Designing a minibinder against an excisionase from Eubacteriales

How can a small helical protein grip a surface that mixes positive charges, negative charges and a few greasy side chains? This site on a Eubacteriales excisionase poses that problem, since a charge that suits one neighbor may repel the next. All structures and binding outcomes here come from computation, not from experiment.

Target sequence: MMASCVTPGTSYMSKYETAVLPEHSAPKKGRAEVPISEKCLLTLEEAAAYTGIGICKLREISNDERCDFVLWNGTKRMLKKDKLKAYLEAAYSI

Starting binder, 67 residues: SMYMRIMRALEANPEYAQVRGEVERIIRAHGPSEKKLKMVRDIIRDNIGEGKPPEKAVAEIRDYLNN

Computed backbone of the complex, before any changes:
Amino acid sequence: MMASCVTPGTSYMSKYETAVLPEHSAPKKGRAEVPISEKCLLTLEEAAAYTGIGICKLREISNDERCDFVLWNGTKRMLKKDKLKAYLEAAYSI
Amino acid sequence: SMYMRIMRALEANPEYAQVRGEVERIIRAHGPSEKKLKMVRDIIRDNIGEGKPPEKAVAEIRDYLNN
């Protein structure tokens, strides 16, 4: 009676890949998740959540030649959490 | 020019090439200053570097230029 056609994830369209899932609860492999408060380097998104300052403002101030809290990991902009905090604690305005 | 650097950055990334036309339309509609174009370039670069989908970058560009 359930004649619905389950479309498995195929090479040409795989929008739904939940037709058959393993029931195994194997532990996921990969980088451990660390709370923002425990990280030493933050993405712009994480830094915005941490500081309450918008991403655009954080991007702007980290573009300054004198910025001591930006770290470029190749093309990826990262912000040094402790230095960012110290910068903000010392600043009157941004 | 900064406009051409933006277009080349989008074209160099296959996923982001899909939104080149939309980014072009947004830029032309707003006529942004050189300073704002540099921010648009940075928005694209940062989203690519963070592995974000191109739709997120477009939304961020639109929000930035509308404000």

The binder works mainly through its third helix. Its M39, D42, I43 and D46 gather around target R59, with D42 hydrogen bonding to target N63 and D46 forming salt bridges to target R59 and R77. Binder E60 also pairs with target R59, and binder K52 with target E45. Like charges meet too: binder R45 lies near target R77, and binder E50 near target E45. Every mutation is in the binder, and each mutant is compared with the parent, the best design up to that point.

1. What does D42→E/G49→N, both in helix 3, do to the starting design? The mutant is predicted to bind better and becomes the parent. Where glycine only grazed target T75 and K76, N49 hydrogen bonds to T75, including its backbone, and rests against K76. E42 keeps the bond to target N63 and trades packing on R59 for a salt bridge with R77. As the pose shifts, binder E50 reaches target T43 and the backbone of L44, while binder M39 leaves target E60. This mutant alone cannot divide the credit between its mutations.

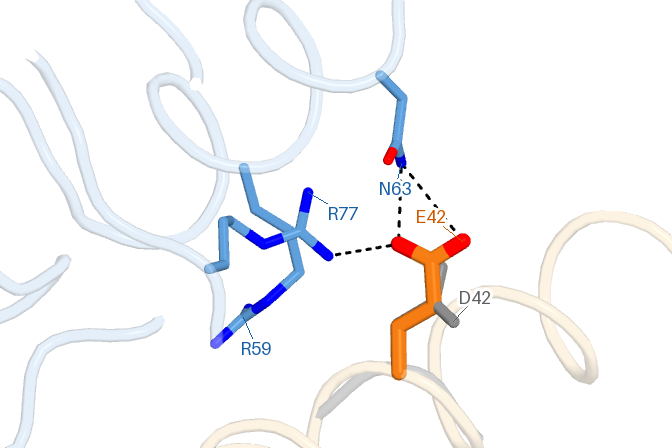
D42→E near target R59, N63 and R77, with the old binder laid onto the new pose, the old side chain gray, the new one orange and target residues blue. Throughout, dashed lines are the polar contacts of just the one model drawn; the text counts only contacts that most of the models share.

2. How does P53→M/D63→A fare? It is predicted to bind far worse, and no reliable pose emerges. Neither binder P53, in a loop, nor D63, in helix 4, had a lasting contact with the target, so the contacts do not explain the loss. Proline restricts the backbone, and removing it may loosen the loop.

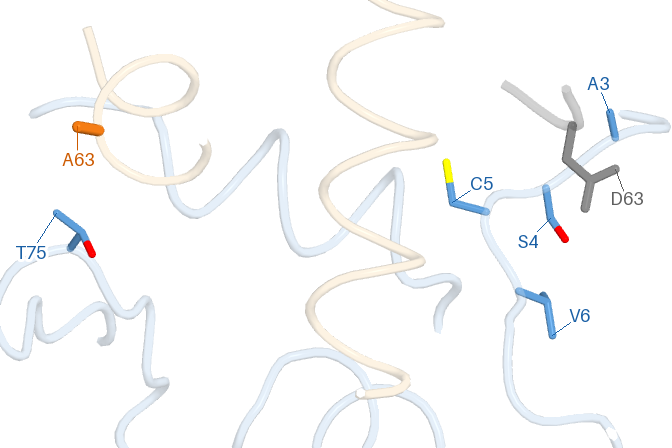
D63→A overlaid on the parent's pose, with target A3, S4, C5, V6 and T75.

3. What happens with the aromatic pair P53→F/E60→W? The predicted loss is large, with the binder's placement left uncertain. Tryptophan cannot keep the salt bridge from binder E60, in helix 4, to target R59, and it adds considerable bulk. The loop proline is also gone, so either mutation could be responsible.

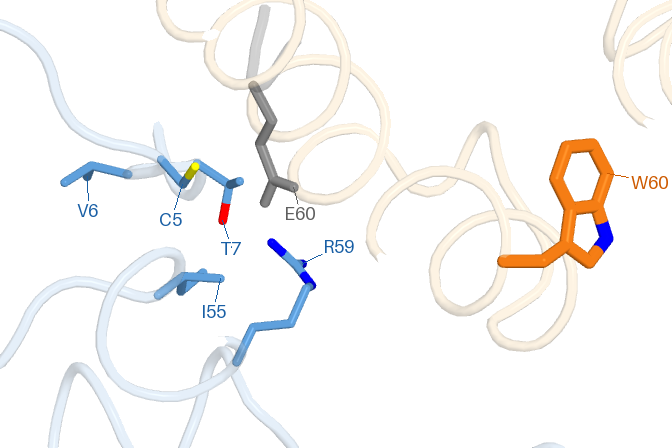
E60→W overlaid on the parent's pose, with target C5, V6, T7, I55 and R59.

4. And the aliphatic pair E50→L/P53→I? This is predicted to destabilize the complex severely, leaving no trustworthy pose. Binder E50 packed against target T43 and hydrogen bonded to the backbone of L44, a bond that a leucine side chain cannot make. Each mutant lacking P53 has done badly, though always with a second mutation.

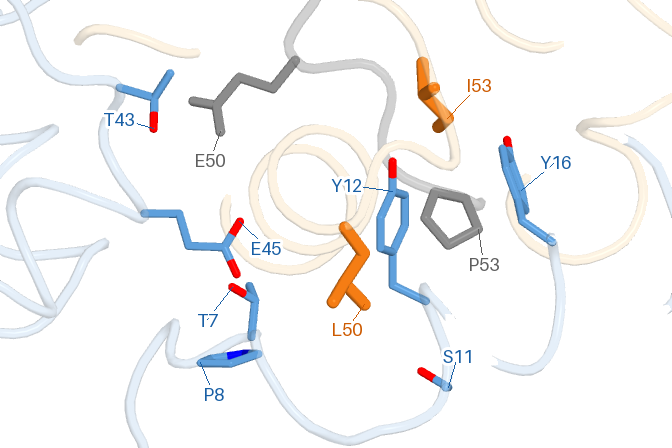
E50→L/P53→I overlaid on the parent's pose, with target residues including T43 and E45.

5. What is the effect of R45→L in helix 3? Predicted binding is about the same, so the parent stays. The mutation removes a positive charge from beside target R77, but L45 finds no lasting partner. The pose moves and binder N49 settles against target T75. Any relief from repulsion appears to be small or offset.

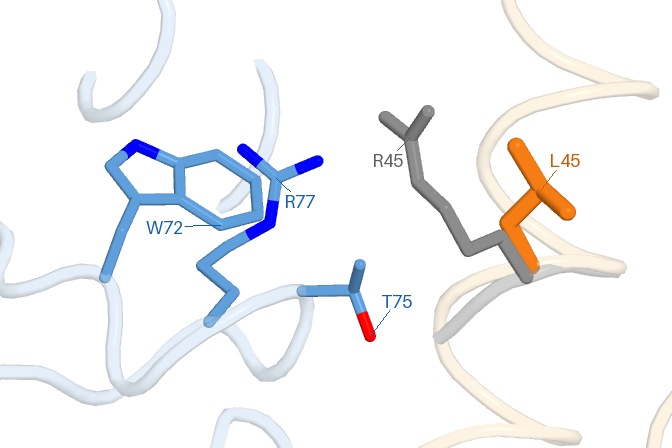
R45→L with target W72, T75 and R77.

6. How does E50→D/E60→N compare with the parent? It is predicted to bind about as well and is not carried forward. In a shifted pose, the shorter D50 still touches target T43 and exchanges the L44 backbone bond for a salt bridge with K76, no longer sitting close to target E45. Binder N60 loses the salt bridge to target R59. Gains and losses may cancel, or each may be small.

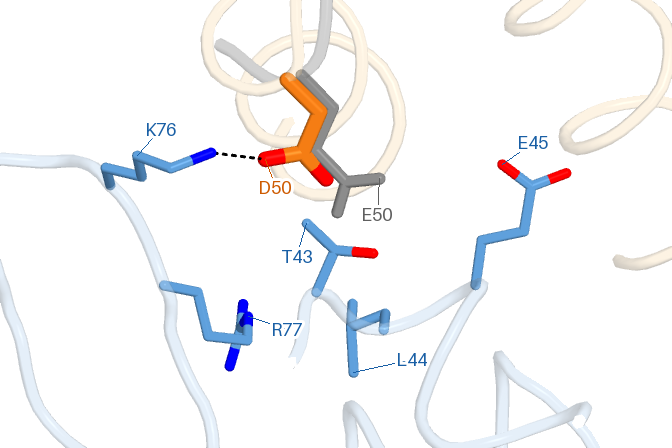
E50→D with target T43, L44, E45, K76 and R77.

7. What about N49→L/E50→D? Predicted binding is essentially unchanged, and the parent is kept. The pose shifts, with D50 again touching target T43 and pairing with K76. L49 gives up the hydrogen bonds to target T75, but lies against T75 and K76 and bonds to K76 through its own backbone. At least alongside D50, packing seems able to stand in for asparagine's polar contacts.

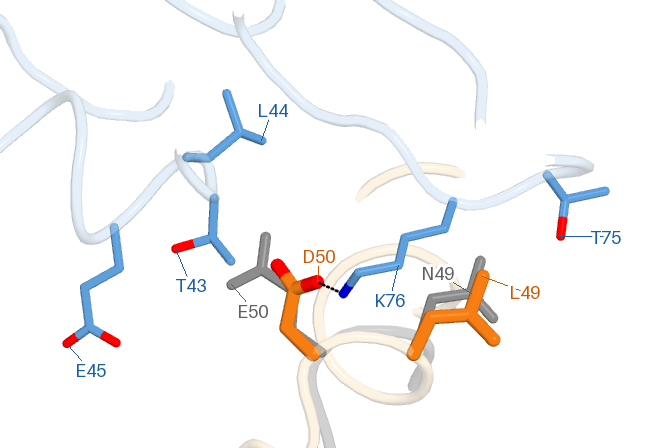
N49→L/E50→D with target T43, L44, E45, T75 and K76.

8. What does E42→D do on its own? The mutant is predicted to bind more tightly and becomes the parent. D42 keeps both the hydrogen bond to target N63 and the salt bridge with R77, and binder M39 regains its packing on target E60. The shorter acid may let the helix sit more snugly. This design differs from the start only by G49→N, so the predicted gain to this point belongs to that mutation.

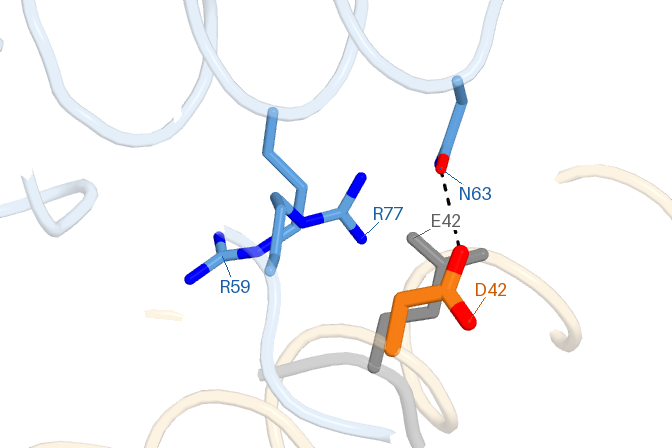
E42→D with target R59, N63 and R77.

9. How does the new parent respond to R45→M? There is no clear predicted change, and the mutation is set aside. In this parent, binder R45 leans on target W72 while lying near R77. Methionine sheds both the packing and the like-charge encounter. As with leucine, the position seems to matter little on balance.

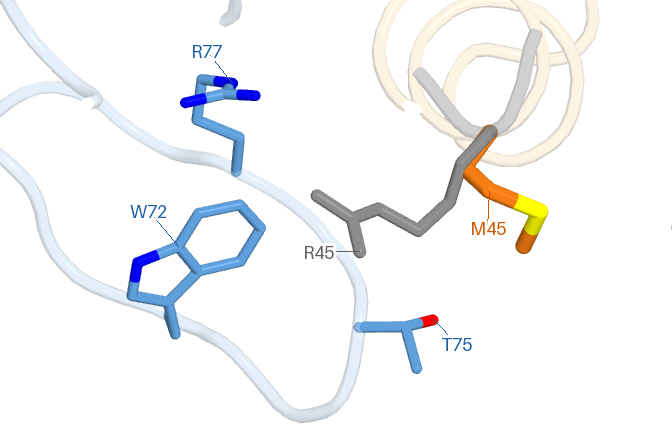
R45→M with target W72, T75 and R77.

10. What follows from R45→M/K52→H? The pair is predicted to impair binding. M45 again has no steady partner, and the pose shifts, bringing binder N49 against target T75. Binder K52, in the loop, packed against target E45 and formed a salt bridge with it, whereas the shorter, mostly uncharged histidine only brushes it. Since R45→M alone made little difference, K52→H is the likely cause.

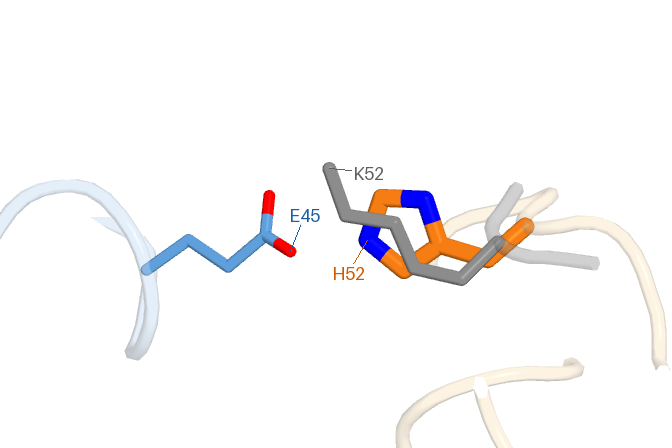
K52→H with target E45.

11. How does I43→W/E50→L, both in helix 3, turn out? It is predicted to bind much more weakly, with no dependable pose. Binder I43 lay against target R59, where a large indole ring may not fit. Leucine at 50 also forfeits the bond to the backbone of target L44, and the two effects cannot be separated.

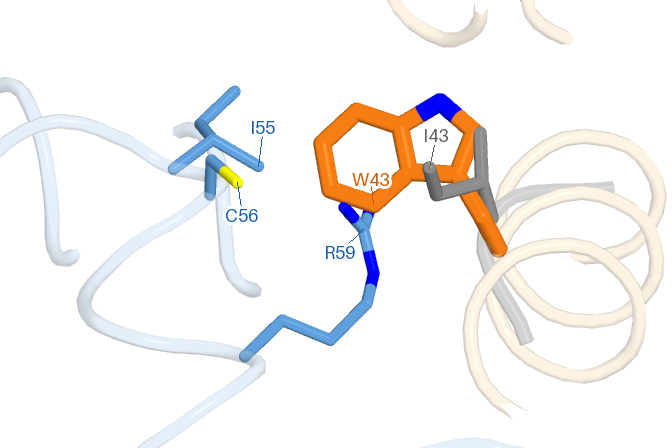
I43→W overlaid on the parent's pose, with target I55, C56 and R59.

12. What if the same positions receive I43→P/E50→S? A large loss is predicted, and the binder finds no convincing placement. Proline lacks a backbone NH and could distort the helix just where it meets target R59. Serine is polar, but uncharged and perhaps too short to replace glutamate against target T43 and L44.

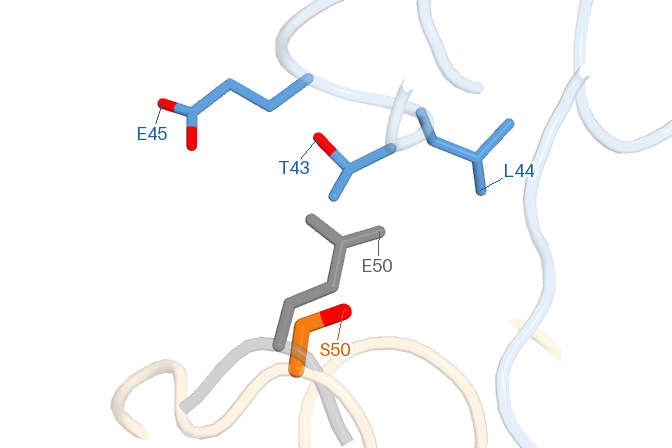
E50→S overlaid on the parent's pose, with target T43, L44 and E45.

13. What comes of A29→S/E60→D, in helices 2 and 4? The mutant is predicted to improve binding and becomes the parent. Position 29 has no steady target contact before or after, and D60 only skims target R59, losing the salt bridge. Binder R45 now rests on target T75, while binder Y64 leaves target C56. These contacts do not readily explain the gain, and neither mutation can be credited alone. The salt bridge from position 60 does appear dispensable.

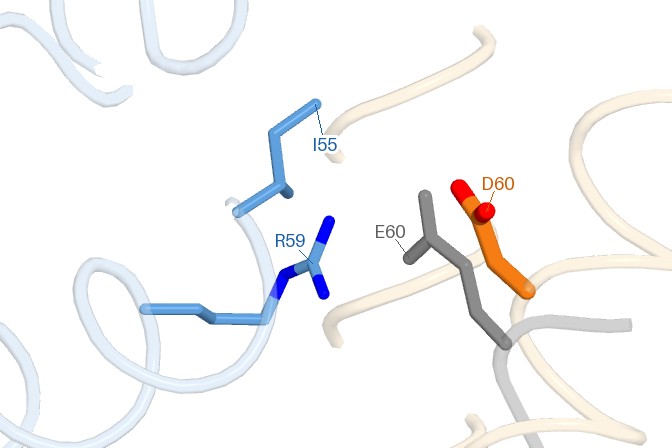
E60→D with target I55 and R59.

14. How does I43→W/D46→E perform? It is predicted to bind far worse, and its pose is unresolved. Binder D46, in helix 3, packed on target L44 and bridged R59 and R77. Glutamate keeps the charge, but its extra length may misplace it between the arginines. Tryptophan at 43 appeared in another large loss, however, and could account for this one by itself.

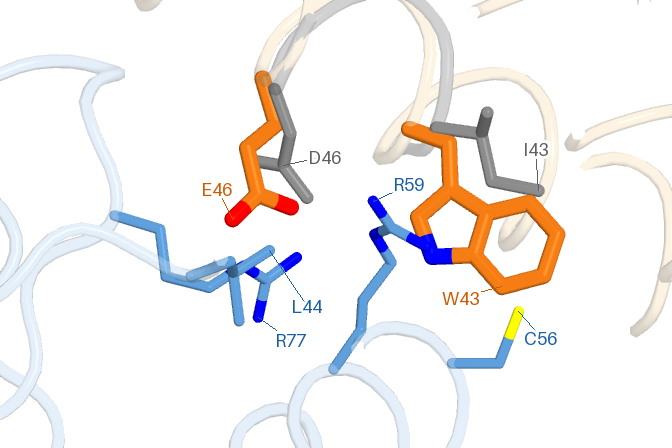
I43→W/D46→E overlaid on the parent's pose, with target L44, C56, R59 and R77.

15. What is the result of K52→A/D60→P? The mutations are predicted to destabilize the complex greatly, and no pose can be trusted. Alanine removes the salt bridge to target E45, consistent with the predicted loss when histidine took that place. D60 had little contact to lose, but proline could disrupt helix 4, so both mutations are suspect.

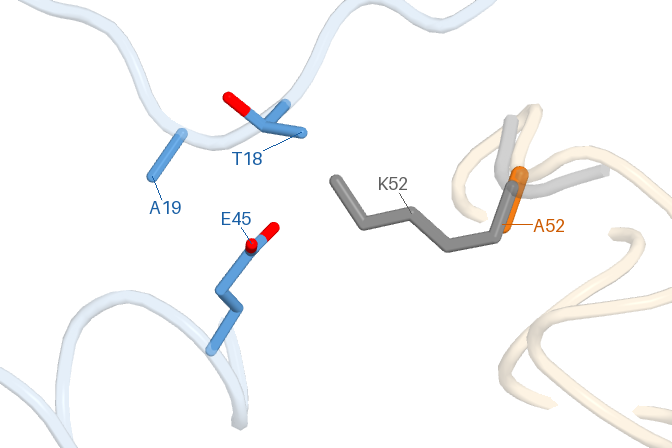
K52→A overlaid on the parent's pose, with target T18, A19 and E45.

16. Where does N49→D/E50→L leave the design? It is predicted to bind far more weakly. D49 still hydrogen bonds to target T75 and packs on K76, with its bond to the target backbone moving from T75 to K76. L50 touches target T43 but loses the L44 backbone bond, and binder D46 no longer packs on L44. Position 49 keeps similar contacts, which suggests, without proving, that the damage lies around position 50.

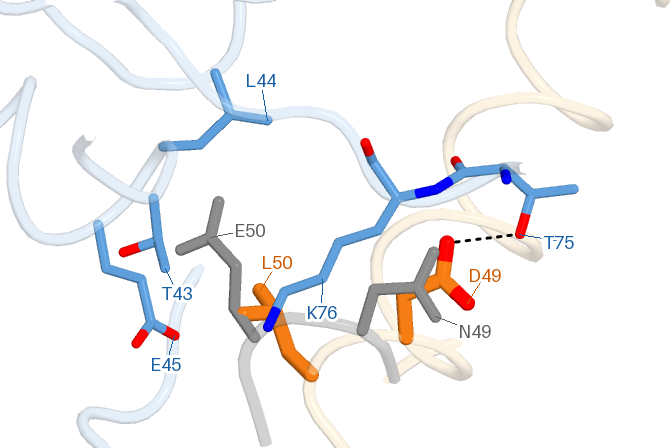
N49→D/E50→L with target T43, L44, E45, T75 and K76.

17. What does E50→M/D60→N do? The prediction is a large loss, so the parent stands. In a shifted pose, M50 lies against target E45, having left T43 and the L44 backbone. N60 has no lasting contact, and binder D46 gains packing on target R59. Asparagine at 60 was tolerated alongside D50, so losing the acid at 50 is the likelier cause, even though that acid sat near another negative charge.

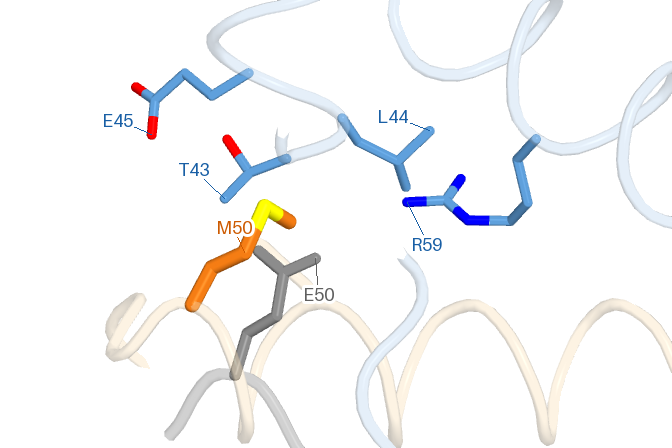
E50→M with target T43, L44, E45 and R59.

The best design overall is mutant 13, which carries A29→S/G49→N/E60→D relative to the start. It is predicted to bind far better than the starting design, and its interface is modelled with confidence.

Final binder: SMYMRIMRALEANPEYAQVRGEVERIIRSHGPSEKKLKMVRDIIRDNINEGKPPEKAVADIRDYLNN

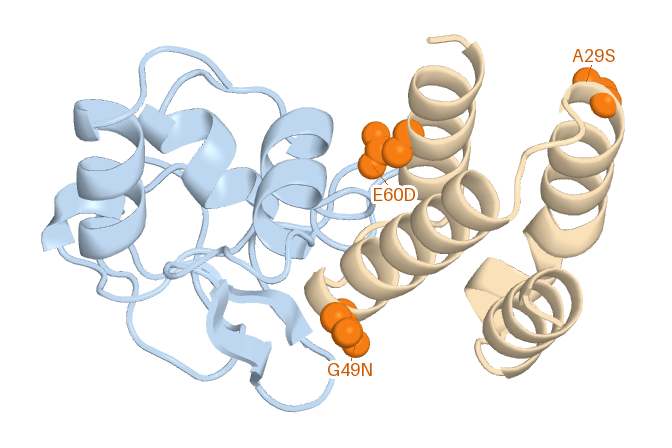
The whole final complex, with the target pale blue, the binder pale orange and the side chains that differ from the start as orange spheres.

What does this target want from a binder? The predictions favor an interface carried by helix 3 and the loop after it. Binder M39 and I43 supply aliphatic packing against target R59, while D46 pairs with target R59 and R77. At binder position 42, aspartate is preferred to glutamate, although both reach target N63. Position 49 benefits from a side chain that meets target T75 and K76: asparagine improves on glycine, and leucine is tolerated alongside D50.

The predictions also favor an acid at binder position 50, either glutamate reaching the target L44 backbone or aspartate pairing with target K76, and a lysine at 52 facing target E45. Binder position 45 is permissive, and position 60 need not form a salt bridge. They argue against uncharged residues at 50, loss of K52 or P53, tryptophan or proline at 43 or 60, and a longer acid at 46, although these warnings come from paired mutations. A nearby like charge is not reason enough to remove a side chain, which may be making useful contacts of its own.